# An antibody Fv against a FLYWCH-type domain

Our target was a FLYWCH-type domain-containing protein from Spodoptera, possibly just one domain of it.

Target sequence: MGIGVHIERICVGKQRKQLIMISNYTFARTTTDDRYWNCSKKYSTKCPAKLRFSDSGALLHYELEHNHEPPSYFKTKAGHYVKLS

Starting Fv: VH: DVQLQESGPSLVKPSQTLSLTCSVTGDSVKTNYWSWIRKFPGNRLEYMGYVYRSGGARYNPSLKSRISITRDTSKNQYYLDLNSVTTEDTATYYCANWYGRYWGQGTLVTVSA VL: DIVLTQSPATLSVTPGNSVSLSCRASQSVDIELHWYQQKSHESPRLLIKYIPKLESGIPSRFSGSGSGTDFTLSINSVETEDFGMYFCQQRLGRTRTFGGGTKLEIK

A model of the two together, with the target as the first chain:
């Protein structure tokens, strides 16, 4: 299902918050349920982008139409991400 | 439904400022990003820039010294100003929403002495 | 800037046949590759809102594929209303850029 979609799991900041990154856009869990991910800008811009995974981790559904620019991140040499803006 | 309409002069002299207005109905210029795009003779498209929800703007670097995109939320309009035009700025100018789903009809602007 | 190269420049086809239009990016644009149709005297019409998703209301004979640098717009069983210009656009780079276009014309 995801052959043409590059999904990266990233860690951000000192808290090591886990996000999903696709094409420089980020997604966050809204609950402890690892199956449902919303665009990090859902509440600030009402961005409709979202991901849904199966229990086995397969990507079942995605909406990748964002209504904002991607946030700016810097990837450190250690592999962690730092949000710039 | 969302509609965009360009308006402004069809003829501008070299060295003058090209000024266009986009009137938006069916959506608010305040709650979205809004773009200007132009098509040159010969069918080459150029993305000129867009205005943010904050009122700031992002410009194509090739135009940065000459371009301004602004808005008036009370009139639900946004604007293109392109300074110091030359005949190479002759093009059809389109306004569009940022995602590129809704476009105006386009307006041909000729730059000629 | 990311350069998009479309080929061929002109593609002649008899209605009912299928075609593929190519767009190659100078560097990876992941899935941020979009396709527009523009007929004479009309505004661009969004076809592929991101690879591989069709925009709402676009006939299923259109499909977008590829990733990274090599992308294809396919039209299965071309209809007479499909003739016109086709442009790819990338949105991953610092500046959004368009390809030079492919003219689809009747053979």
């Amino acid at each position: 299902m995801g052959i043409g979609v590059h999904i990266e799991r990233i860690c951000v900041g000192k808290q090591r918050k886990q996000l999903i990154m696709i094409s420089n856009y980020t997604f966050a869990r809204t609950t402890t349920d690892d199956r449902y991910w919303n665009c990090s800008k859902k509440y600030s811009t009402k961005c409709p982008a979202k991901l849904r995974f199966s229990d086995s981790g397969a990507l079942l559904h995605y909406e990748l139409e964002h209504n904002h620019e991607p946030p700016s991140y810097f990837k450190t040499k250690a592999g962690h991400y730092v949000k710039l803006s | 439904d969302v509609q965009l309409q360009e308006s402004g002069p069809s003829l501008v002299k070299p060295s003058q400022t090209l000024s266009l207005t986009c009137s938006v109905t069916g959506d608010s210029v305040k709650t979205n990003y809004w773009s200007w795009i132009r098509k040159f003779p010969g069918n080459r498209l150029e993305y000129m820039g867009y205005v943010y929800r904050s009122g700031g703007a992002r410009y194509n670097p090739s135009l940065k010294s000459r371009i301004s995109i602004t808005r008036d939320t009370s009139k639900n309009q946004y604007y293109l100003d392109l300074n110091s035009v030359t005949t190479e700025d002759t093009a059809t100018y389109y306004c569009a929403n940022w995602y590129g789903r809704y476009w105006g009809q386009g307006t041909l602007v000729t730059v000629s002495a | 800037d990311i350069v998009l190269t479309q080929s061929p420049a002109t593609l002649s086809v008899t209605p009912g046949n299928s075609v593929s239009l190519s767009c190659r990016a100078s560097q990876s644009v992941d899935i941020e590759l979009h396709w527009y149709q523009q007929k004479s005297h009309e505004s661009p019409r969004l076809l592929i809102k991101y690879i591989p998703k069709l925009e709402s209301g676009i006939p299923s004979r259109f499909s977008g594929s590829g990733s990274g640098t090599d992308f294809t717009l396919s039209i299965n069983s071309v209809e007479t209303e499909d003739f016109g210009m086709y442009f790819c656009q990338q949105r991953l780079g610092r500046t959004r850029t368009f390809g030079g276009g492919t003219k689809l014309e009747i053979k």

The site lay mostly in loops, around V5, S23 and L64 to E69, with Y62 and E63 on a strand and T45 in a helix. Antibody residues here carry VH or VL and are numbered sequentially along each chain; unprefixed residues are the target's.

All structures and binding changes came from computer prediction, with nothing measured at the bench. Each mutant was compared with the parent sequence, the best design up to that point.

## The light-chain edge and the loop around E69

Let's begin with VL I31T, at a CDR-L1 isoleucine that rested against V5. The mutant ranked far worse, and no reliable pose emerged. Threonine is smaller and more polar, so it probably made a poor partner for valine.

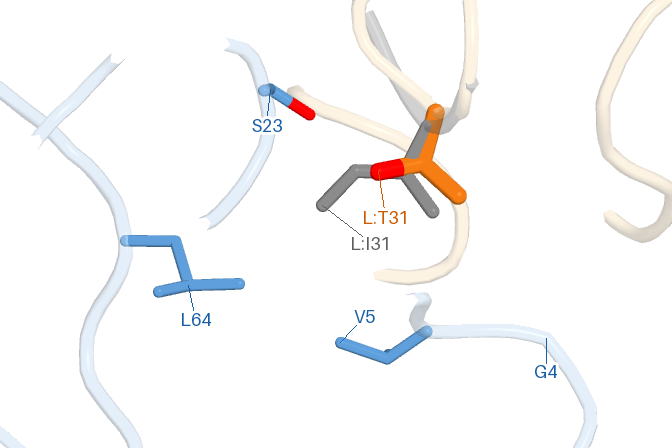
VL I31T, overlaid on the parent's pose near V5, S23 and L64, with the old side chain gray, the new one orange and target residues blue. In every panel, a dashed line is a polar contact in that particular model; the text counts only contacts that most of the models share.

Next came VH Y52F with VL E32Q/L92Y. VH Y52 had hydrogen-bonded to E69, while both VL residues lay against S23. The modelled interaction got stronger, and this became the parent sequence. VH F52 still touched E69, VL Q32 added a hydrogen bond to the S23 backbone, and VL Y92 only grazed N24. VL Y50 also gained a hydrogen bond to E63. Glutamine's amide can donate where glutamate cannot, which may have helped, though no edit was tested alone.

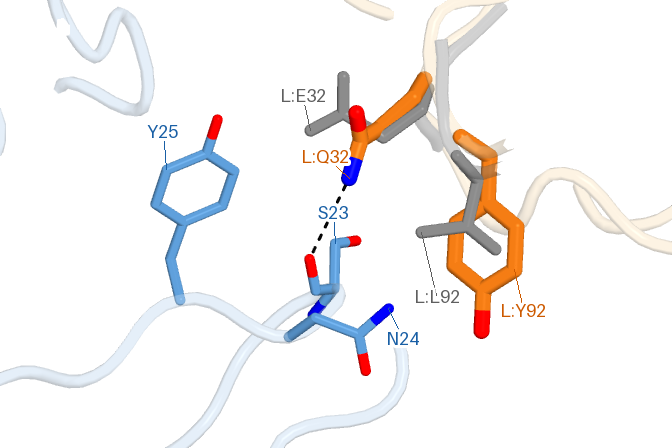
VL E32Q/L92Y beside S23, N24 and Y25.

VH Y33F/Y50F/R53S changed three contacts: VH Y33 against H68, VH Y50's hydrogen bond to E69, and VH R53's hold on T45 and the N67 backbone. The predicted loss was large, with no dependable pose. Removing two hydroxyls and a long arginine plausibly left this loop short of polar partners, but we could not apportion the blame.

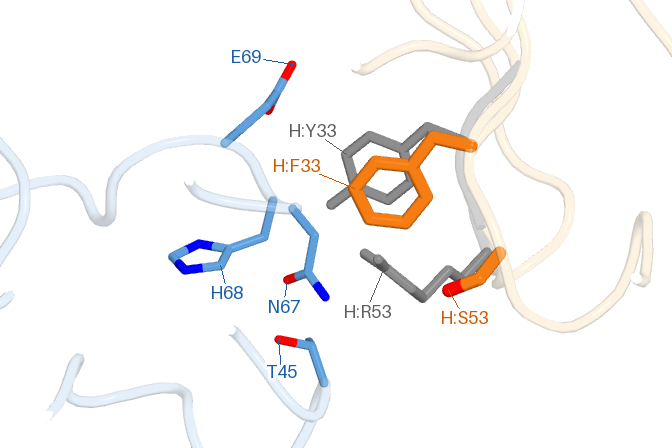
VH Y33F/R53S, overlaid on the parent's pose near T45, N67, H68 and E69.

## E65 and its neighbours

In VH F52Y/R101A with VL Q32A, the old residues had respectively touched E69, formed a salt bridge with E65 and bonded to the S23 backbone. This mutant ranked worse. Tyrosine recovered its hydrogen bond to E69, but VH A101 had no stable contact, VL A32 only brushed S23, and VL K49 lost its bridge to E63. Those losses probably outweighed the restored bond.

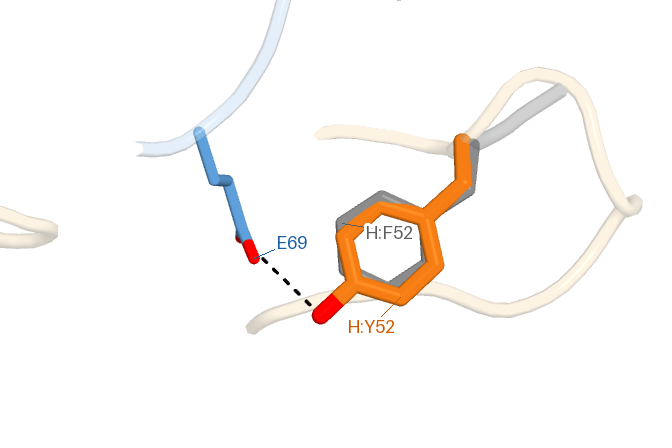
VH F52Y beside E69.

VH F52N/Y99N/R101D replaced the rings against E69 and E65, along with the arginine paired with E65. The combination was expected to hurt. VH N52 hardly reached E69, although VH N99 hydrogen-bonded to E65 and the H66 backbone. VH D101 put a negative charge near E65, and that repulsion may have offset the new bonds. The VL Q32 bond to S23 and the VL K49 bridge to E63 also disappeared.

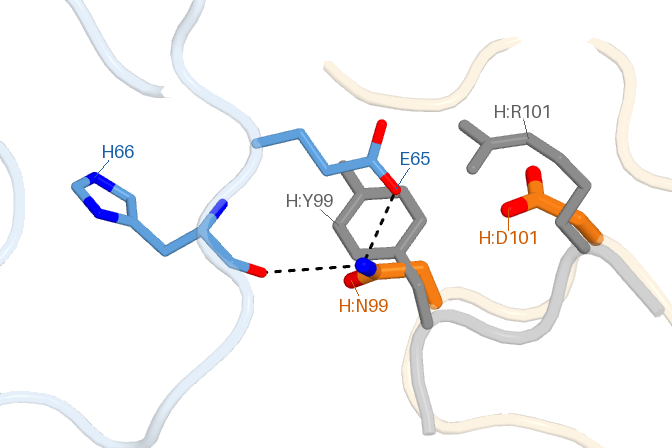
VH Y99N/R101D beside E65 and H66.

## Y62, S23 and E69

What about VL K53S, at the CDR-L2 lysine lying against Y62? It ranked far worse and yielded no convincing pose. Lysine offers an aromatic ring a long hydrocarbon stem, which serine was presumably too short to replace.

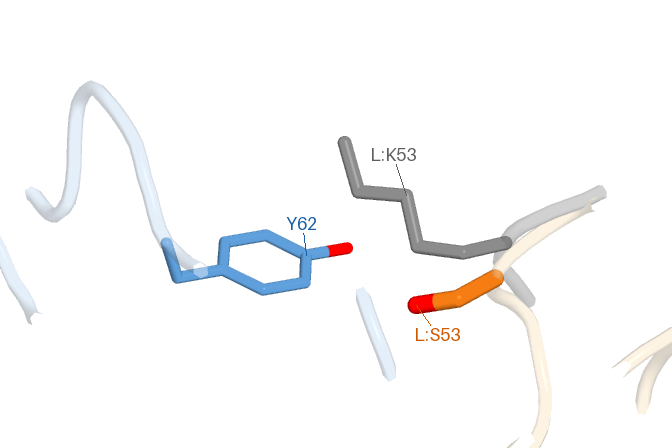
VL K53S, overlaid on the parent's pose at Y62.

VL D30A removed an aspartate that touched and hydrogen-bonded to S23. The result was a large predicted loss, with the pose left uncertain. Alanine's side chain cannot accept a hydrogen bond, a likely handicap beside this serine.

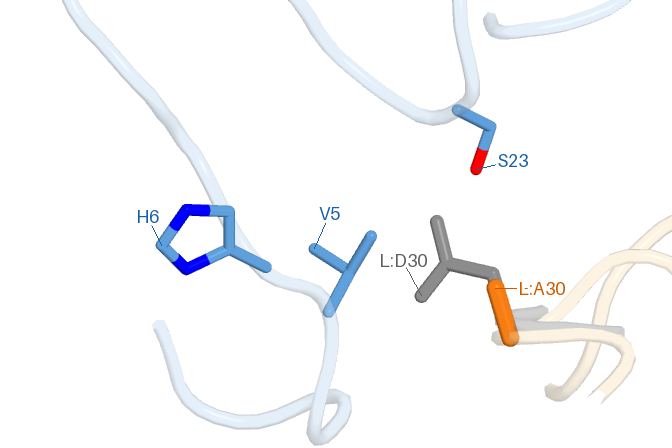
VL D30A, overlaid on the parent's pose near V5, H6 and S23.

VH F52L exchanged the CDR-H2 ring against E69 for a branched aliphatic group. It ranked better and became the parent sequence, keeping VL E32Q/L92Y. Yet leucine scarcely touched E69, while across the interface VL I31 gained contact with L64. A smaller residue may have let the Fv settle differently; the local contacts did not explain the gain.

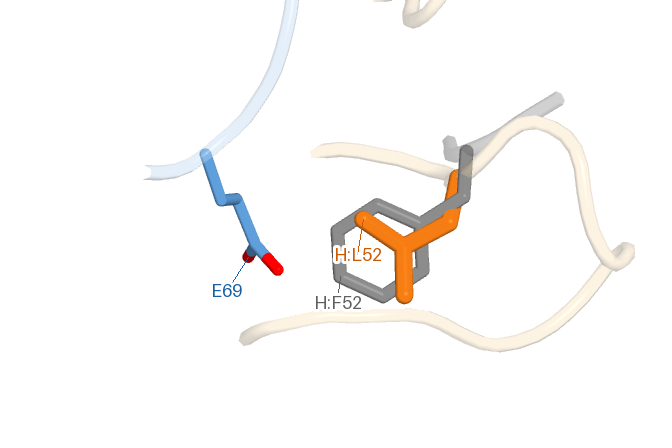
VH F52L beside E69.

## Hydrophobic contacts and the acidic pair E63 and E65

We then had VH Y99F with VL I31F/Y92H, at residues touching E65, V5 and L64, and S23, respectively. The modelled interaction got weaker. VH F99 stayed against E65, and VL F31 reached I22 as well as V5 and L64, but VL H92 made no lasting contact. That lost contact, the missing hydroxyl or the extra bulk could each have mattered.

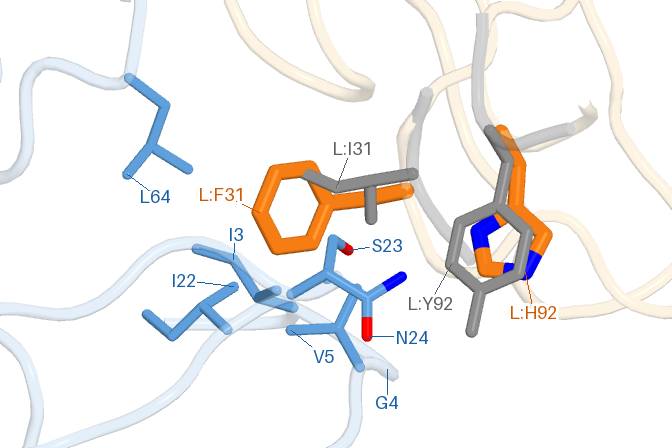
VL I31F/Y92H near V5, I22, S23 and L64.

VH R101L changed only the CDR-H3 arginine that bridged to E65. It was expected to hurt badly. Leucine found no steady partner on the target, suggesting that a hydrophobic side chain could not stand in for the charge pair.

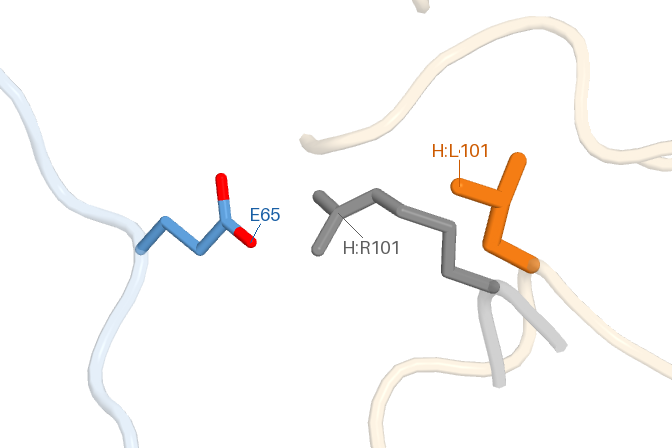
VH R101L near E65.

VH R58P with VL Y50L/Y92Q altered three separate places. VH R58 had formed a salt bridge with E69, and VL Y92 had touched S23. VL Y50 had stretched from Y62 to E65, hydrogen-bonding to E63 and the L64 backbone. The mutant ranked far worse, without a trustworthy pose. Proline could not keep the salt bridge, nor leucine the hydroxyl's bonds, and either loss might have been costly.

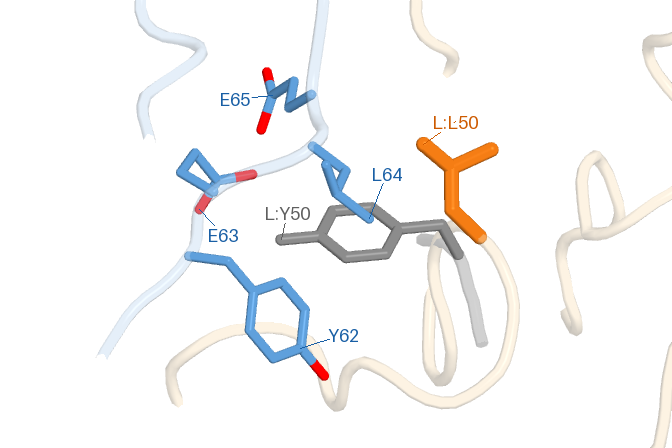
VL Y50L beside Y62, E63, L64 and E65.

VL K49A took us into the framework, to a lysine that bridged to both E63 and E65. We saw a large predicted loss and no settled pose. Two neighbouring glutamates had probably depended on this positive charge, even though it sat outside the CDRs.

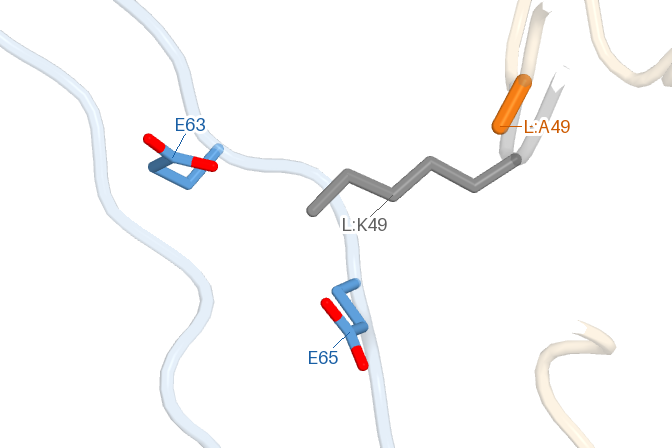
VL K49A near E63 and E65.

## The stretch facing CDR-L2

VL K53N put an amide in place of the lysine against Y62. The modelled interaction became much weaker. Asparagine made only glancing contact with Y62, and the VL K49 bridge to E63 and the VL Q32 bond to S23 were lost. Taken with the serine mutant, this suggested a need for length, positive charge or both.

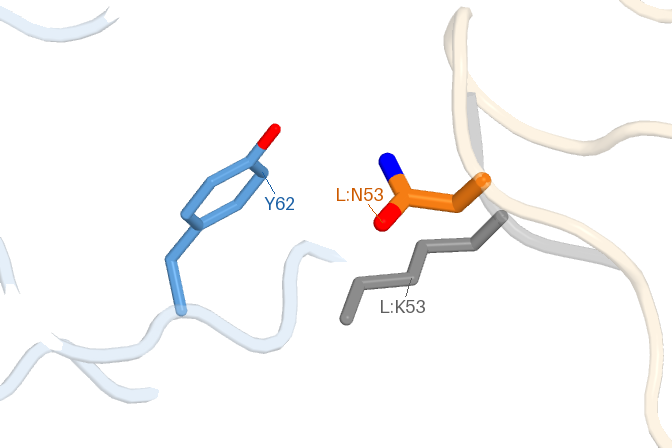
VL K53N beside Y62.

VH L52Y came with VL Q32H/Y50H. The leucine had been almost clear of E69, the glutamine had bonded to the S23 backbone, and the tyrosine had spanned Y62 to E65. Together the edits ranked far worse, leaving no reliable pose to inspect. Histidine may have lacked the reach or geometry to reproduce the VL hydrogen bonds.

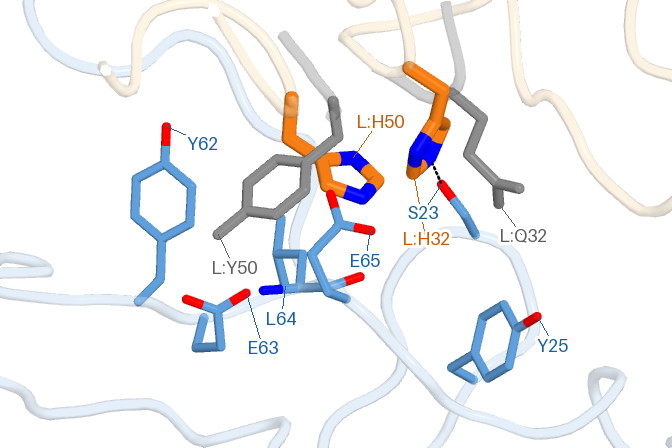
VL Q32H/Y50H near S23 and the stretch from Y62 to E65.

In VL D30A/Y50D/P52I, the aspartate had contacted V5 and S23, the tyrosine had bonded to E63 and L64, and the proline had skimmed I3 and Y62. The prediction was a loss. VL A30 touched S23 without a hydrogen bond, and VL D50 brought a like charge near E63. However, VL I52 rested on I3, and VL K53 bonded to E63 and the Y62 backbone. These gains may explain why the drop was milder than with VL D30A alone, though the parent sequence differed too.

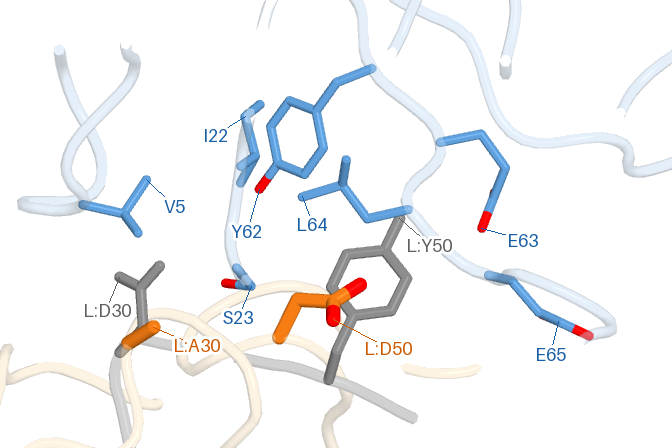
VL D30A/Y50D near V5, S23, E63 and L64.

VH Y99R with VL K49N/Y50N changed three residues touching E65, including the lysine and tyrosine that also held E63. The predicted loss was large. VH R99 formed a salt bridge with E65, but VH R101 lost its own. VL N49 hardly met E65, and VL N50 kept only the L64 backbone bond. The new arginine apparently traded one bridge for another while E63 lost two partners.

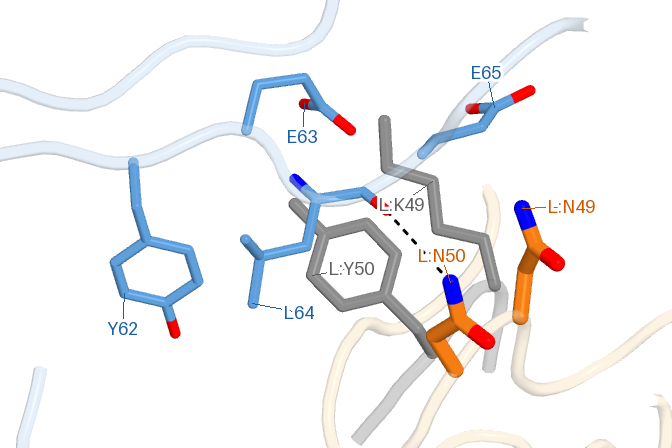
VL K49N/Y50N beside Y62, E63, L64 and E65.

VH R101V again replaced the arginine paired with E65. It ranked worse. Valine made no stable contact, VL K49 lost its bridge to E65, and the acidic VL E55 lay close to that glutamate. As with leucine, the missing positive charge was the likely cause, though the contacts did not explain why valine cost less.

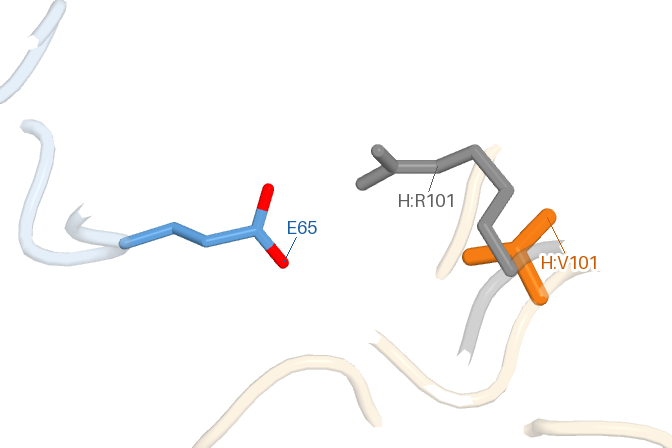
VH R101V near E65.

## The whole interface

The best design overall carried VH Y52L and VL E32Q/L92Y. It ranked better than the start, with moderate confidence in its predicted interface.

Final Fv: VH: DVQLQESGPSLVKPSQTLSLTCSVTGDSVKTNYWSWIRKFPGNRLEYMGYVLRSGGARYNPSLKSRISITRDTSKNQYYLDLNSVTTEDTATYYCANWYGRYWGQGTLVTVSA VL: DIVLTQSPATLSVTPGNSVSLSCRASQSVDIQLHWYQQKSHESPRLLIKYIPKLESGIPSRFSGSGSGTDFTLSINSVETEDFGMYFCQQRYGRTRTFGGGTKLEIK

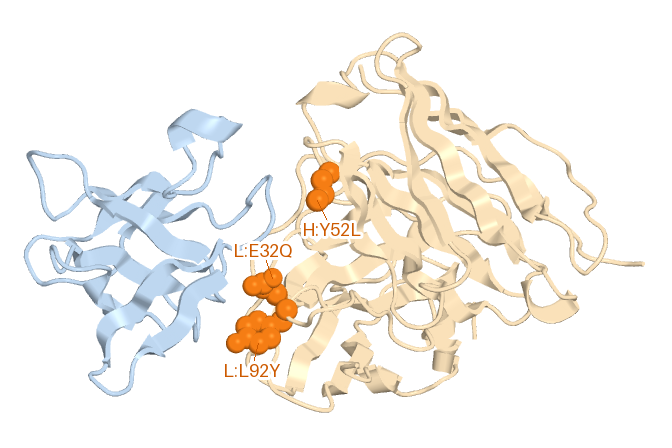
The final complex, with the target pale blue, the Fv pale orange and side chains that differ from the start as orange spheres.

So what did this target want? The predictions favored positive charges at VL K49 and VH R101 facing E63 and E65, a lysine at VL 53 against Y62, hydrophobic isoleucine at VL 31 against V5 and L64, and a hydrogen-bonding aspartate at VL 30 beside S23. At VH 52, leucine did better than phenylalanine despite making less contact.

With less certainty, because they changed only in combinations, the predictions also favored tyrosine at VL 50 along Y62 to E65, glutamine at VL 32, and the tyrosines and arginines of VH Y33, Y50, R53 and R58 around N67 to E69. They argued against shortening or neutralizing the basic residues at VL 49, VL 53 and VH 101, and against placing acidic side chains near E63 or E65.